# Side-chain changes in a minibinder against ribosomal protein bL17

The binder covered a surface of bacterial large ribosomal subunit protein bL17 made up of lysine-rich strands, an adjoining helix and nearby loops. The starting design was a helical minibinder of 71 residues. All structures and binding effects described here were predicted by computation, and none was measured experimentally.

Target sequence: MAKYRKLGKTSDQRKALLRNQVTALLYKGKIVTTEARAKEVKKIAEGIIAKAVKEKDNFEEVTVKAKVAKKTADGKRVKEVVDGKKKTVYEEVDKTIKKDLPSRLHARREILKVLYPVVENNGKKSETKKVDLIDKLFTEIAPKYADRQGGYTRIIKVGPRKGDGAMEVVLELV

Starting binder sequence: MDFRGEYEEILLEYLKYLAKNEEEYEMLKKALKALDEEKFVELVDEYQDDPFLAAEEFFDEVMKMKKKEEQ

Round 1. Changing L to F at position 53 had a neutral predicted effect, and leucine was kept. In binder helix 4, leucine lay against target D132, whereas the larger ring also reached K130 and V131. This broader contact brought no evident advantage.

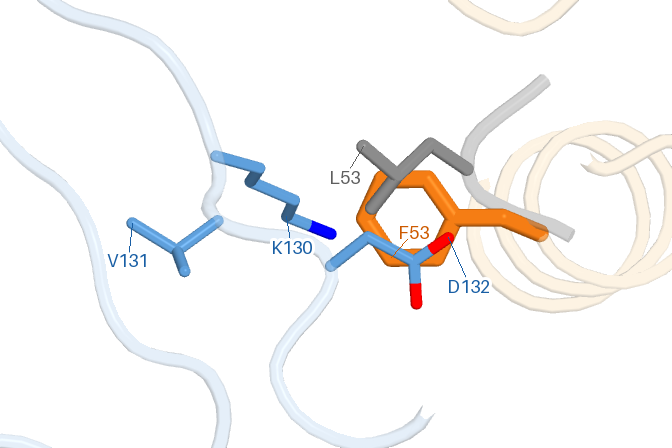
L to F at position 53 near target K130, V131 and D132, with the old side chain gray, the new one orange and target residues blue. In every panel, a dashed line is a polar contact in that particular model; some don't hold up in repeat predictions, and the text doesn't count them.

Round 2. Y to E at position 14 and E to T at position 37 were together predicted to destabilize the complex and were discarded. Binder Y14 had touched target L105 and hydrogen-bonded to D100, while binder E37 had paired with target K67. The variant could not be placed reliably, and either loss may have been responsible.

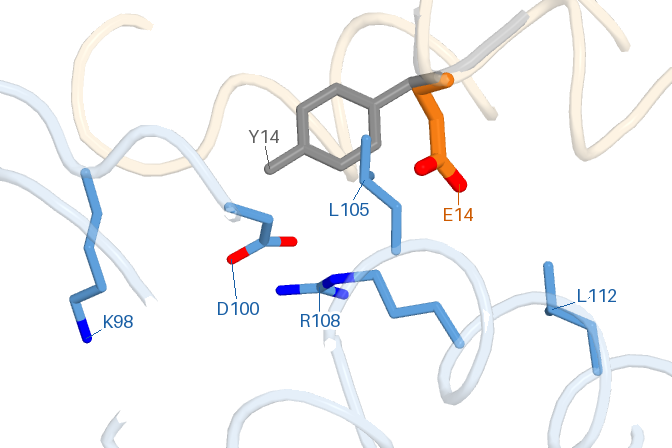
Y to E at position 14, overlaid on the earlier pose, near target D100 and L105.

Round 3. For L to M at position 35, predicted stability was essentially unchanged, so the starting design remained. Neither side chain at this loop position made lasting contact with the target.

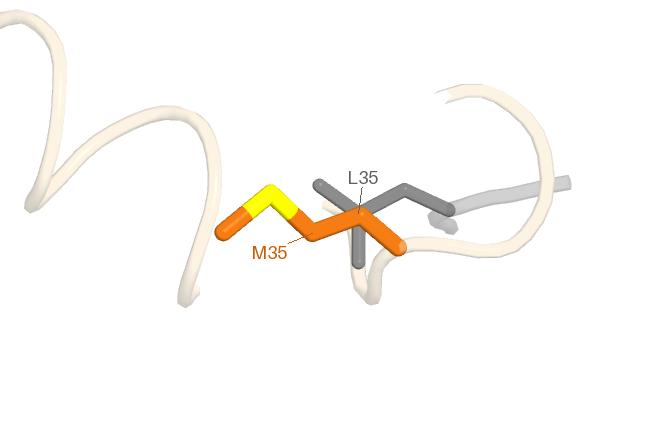
L to M at position 35, with no target residue close enough to draw.

Round 4. Three changes, E to D at position 42, D to E at position 45 and D to R at position 60, had a positive predicted effect and gave the best design so far. The pose shifted, and in binder helix 3, D42 gained a salt bridge to target R77. Binder E45 preserved the contacts with target V68, A69 and R77 and added a bridge to K71, plausibly through its longer reach. Binder R60 exchanged a bridge to target K130 for contact with P117. Better charge pairing may explain the gain, although no change was tested alone.

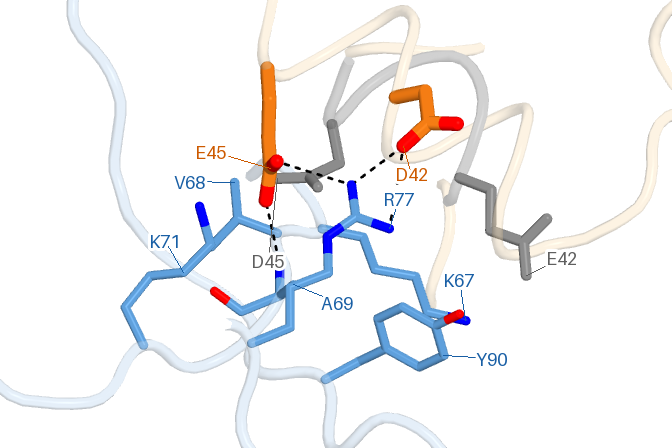
D to E at position 45 and E to D at position 42, near target K71 and R77.

Round 5. The predicted effect of E to H at position 6 was negative, and glutamate stayed. From binder helix 1, it had rested against target V64 and K65 and hydrogen-bonded to the K65 backbone. Histidine yielded no dependable pose, perhaps because it could not reproduce that bond.

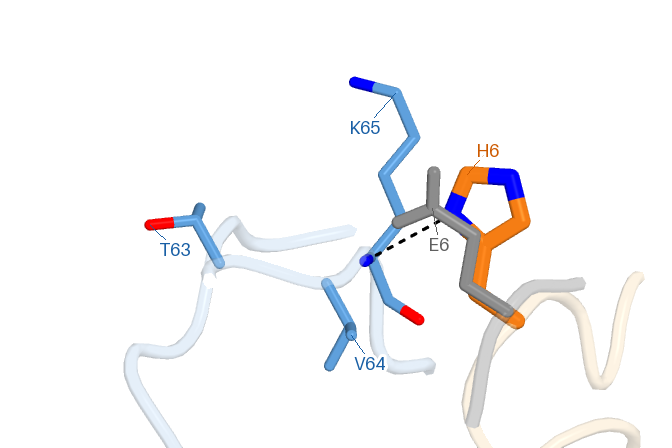
E to H at position 6, near target T63, V64 and K65.

Round 6. Combining I to V at position 10, Y to E at position 17 and E to I at position 57 made little predicted difference, and the set was not adopted. Binder V10 settled against target I97, and binder E17 retained contact with target L105, H106 and R109. Binder I57 touched target K130 but could not form the former salt bridge, so gains and losses may have cancelled.

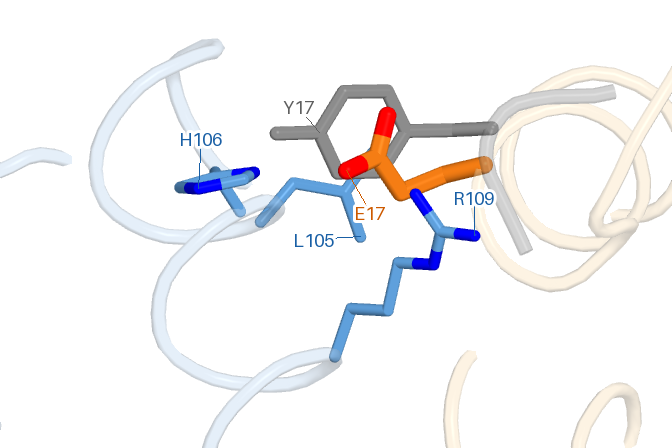
Y to E at position 17, near target L105, H106 and R109.

Round 7. F to Y at position 40 was predicted to stabilize the complex and was carried forward. In binder helix 3, phenylalanine had made no persistent target contact, and tyrosine only grazed target K67, which hardly explained the result. The benefit may have been indirect, since binder E38 gained a salt bridge to target K79 and binder Y7 met target V64.

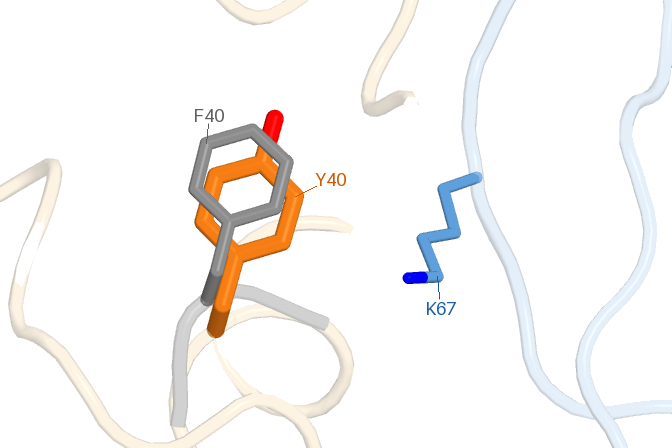
F to Y at position 40, near target K67.

Round 8. Repeated on the updated design, L to F at position 53 was again neutral in the prediction and was left out. The ring traded leucine's contact with target D135 for K130, V131 and D132. Binder D50 also came close to the like-charged target D132, possibly offsetting any benefit.

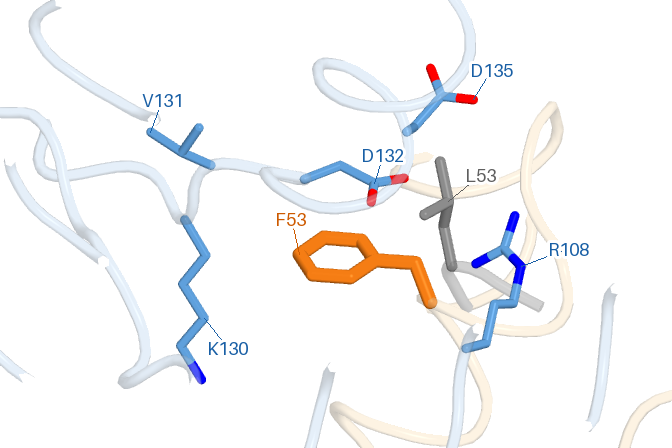
L to F at position 53, near target K130, V131, D132 and D135.

Round 9. A to D at position 19, E to M at position 38 and L to F at position 53 had a strongly negative predicted effect and were dropped. No reliable pose emerged. Binder E38 had formed salt bridges with target R77 and K79 and a hydrogen bond with T88, which methionine is ill suited to replace. That loss was a likely cause, though not isolated: binder A19 had only brushed target R109, and F53 alone had been neutral.

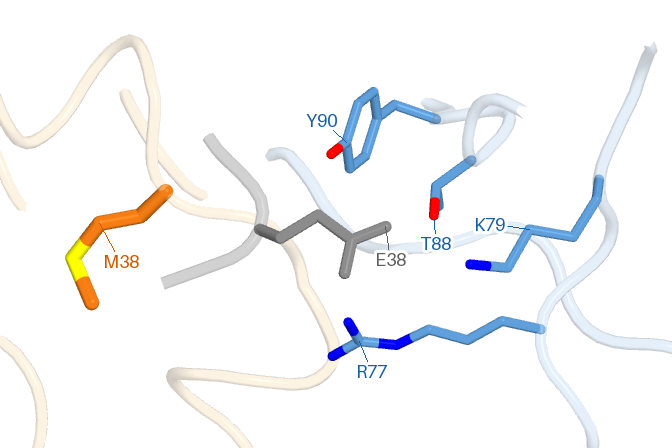
E to M at position 38, overlaid on the earlier pose, near target R77, K79, T88 and Y90.

Round 10. Together, F to M at position 3, E to K at position 45, D to K at position 50 and E to M at position 56 were predicted to destabilize the complex greatly, and none was kept. The binder's placement became uncertain. Its E45 had paired with target K71 and R77, and its D50 with target R108, so the lysines probably turned attraction into repulsion. Disturbing the contacts of binder F3 and E56 with target E92 and L112, respectively, may also have contributed.

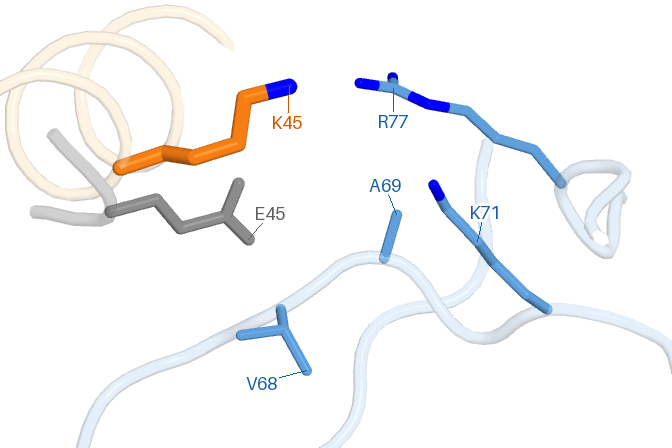
E to K at position 45, near target V68, A69, K71 and R77.

Round 11. With E to K at position 6, Q to E at position 48 and E to I at position 57, the predicted effect was negative, leaving the best design so far in place. Binder K6 kept the backbone pairing with target K65 but lost glutamate's side-chain hydrogen bond, and binder I57 lost hold of target K130. A new salt bridge from binder E48 to target K95 apparently did not compensate.

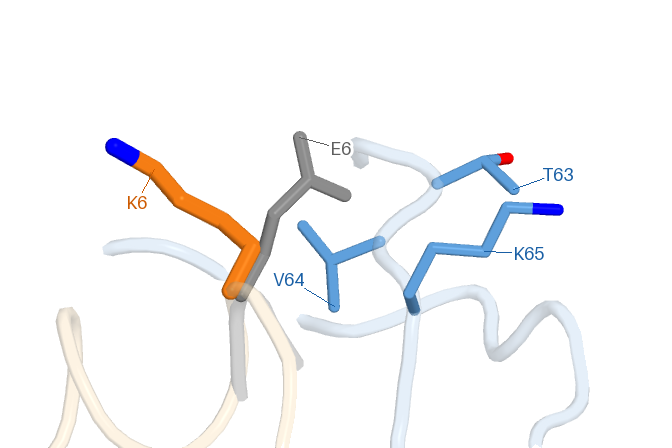
E to K at position 6, near target T63, V64 and K65.

Round 12. I to V at position 10 and Y to E at position 17 were predicted to stabilize the complex, and both were retained. Binder V10 fitted against target I97, which isoleucine had only skimmed. Binder E17 lost target H106 but stayed against L105 and R109, where the arginine may favor an acid. Binder L18 and F59 gained contacts with target R109 and L112, respectively. Comparison with round 6 suggested that keeping binder E57 mattered, although Y40 was now present too.

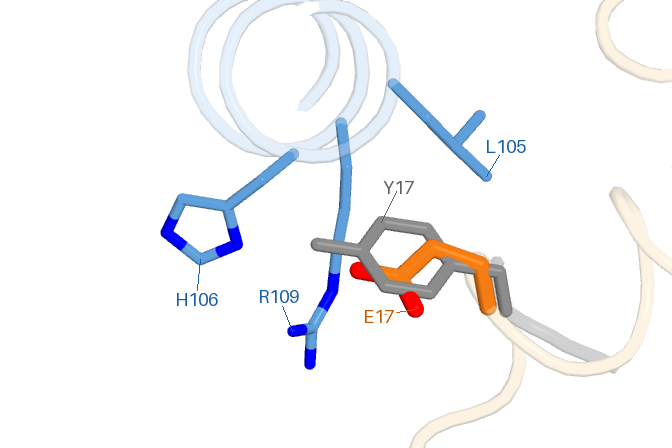
Y to E at position 17, beside target L105, H106 and R109.

Round 13. The combination of Y to S at position 14, E to Y at position 17 and R to D at position 60 had a negative predicted effect and was set aside. Binder S14 scarcely reached target L105 and lost the hydrogen bond to the D100 backbone. Binder Y17 regained target H106, and binder D60 again paired with target K130. As in round 2, removing the long aromatic Y14 was a plausible cause, but the two reversions could have shared responsibility.

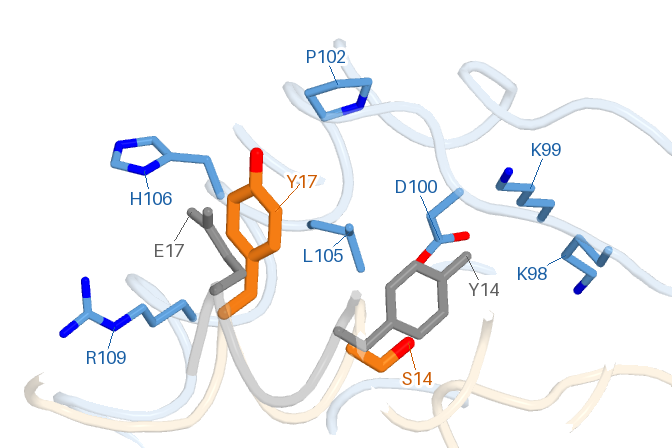
E to Y at position 17 and Y to S at position 14, near target D100, L105, H106 and R109.

Round 14. On its own, E to W at position 45 was predicted to destabilize the complex severely, so glutamate remained. Tryptophan still lay against target V68 but lost the bond to the A69 backbone and the salt bridges to K71 and R77. This basic site appeared to need a carboxylate more than hydrophobic bulk.

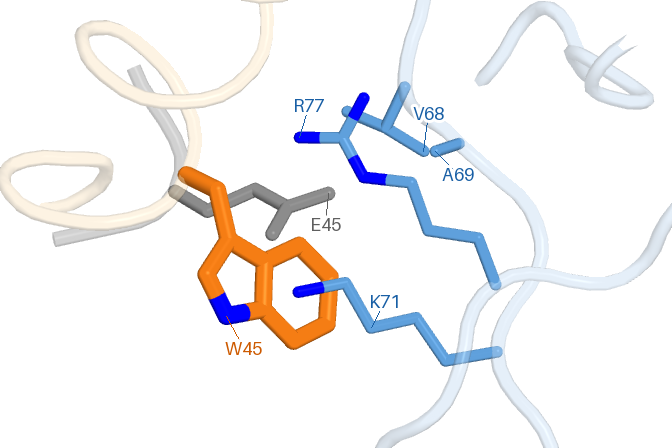
E to W at position 45, near target V68, A69, K71 and R77.

Round 15. For L to M at position 35, Q to G at position 48, L to F at position 53 and F to K at position 59, the predicted effect was positive, and all were adopted. Binder F53 spread across target K130, V131 and D132, while binder M35 and K59 made no lasting contact. The binder gave up its Q48 hydrogen bond to target K95 and its F59 contact with target L112, but its Y14 engaged target D100 more fully. The contacts did not clearly explain the gain, and no single change could be credited.

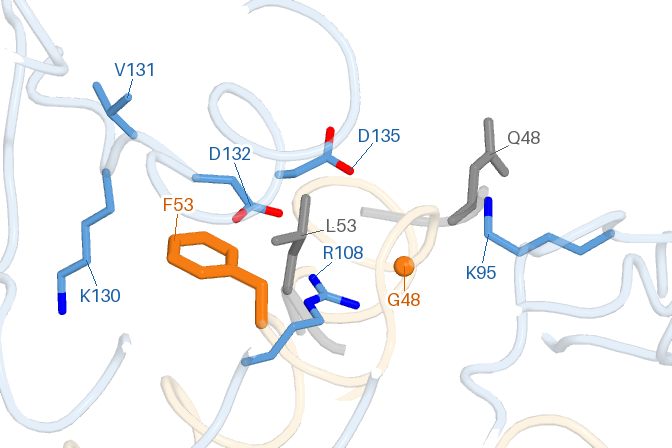
L to F at position 53 and Q to G at position 48, near target K95, K130, V131 and D132.

The round 15 design was the best overall and was predicted to form a far more stable complex than the starting design. It carried the changes from rounds 4, 7, 12 and 15, and its interface was modelled with confidence.

Final binder sequence: MDFRGEYEEVLLEYLKELAKNEEEYEMLKKALKAMDEEKYVDLVEEYGDDPFFAAEEFKREVMKMKKKEEQ

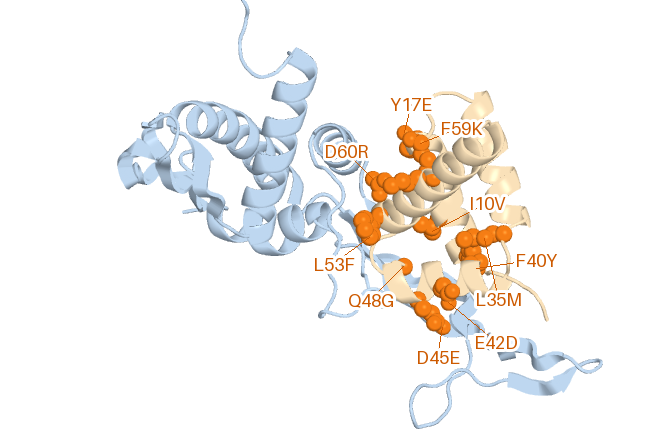
The final complex, with the target pale blue, the binder pale orange and side chains that differ from the start as orange spheres.

Overall, the predictions favored acidic side chains facing the target's lysines and arginines. The clearest case was binder E45 against target K71 and R77. Grouped changes also supported binder E37, E38, D42, D50 and E57, facing target K67, K79, R77, R108 and K130, respectively. Along binder helix 1, the preferred residues were E6 for bonding to the target K65 backbone, Y14 for spanning target D100 and L105, and, as a pair, compact V10 and acidic E17. Tyrosine was favored over phenylalanine at binder position 40. The predictions argued against histidine or lysine at binder position 6, small or acidic residues at 14, and basic or hydrophobic replacements for the acids at 38, 45 and 50.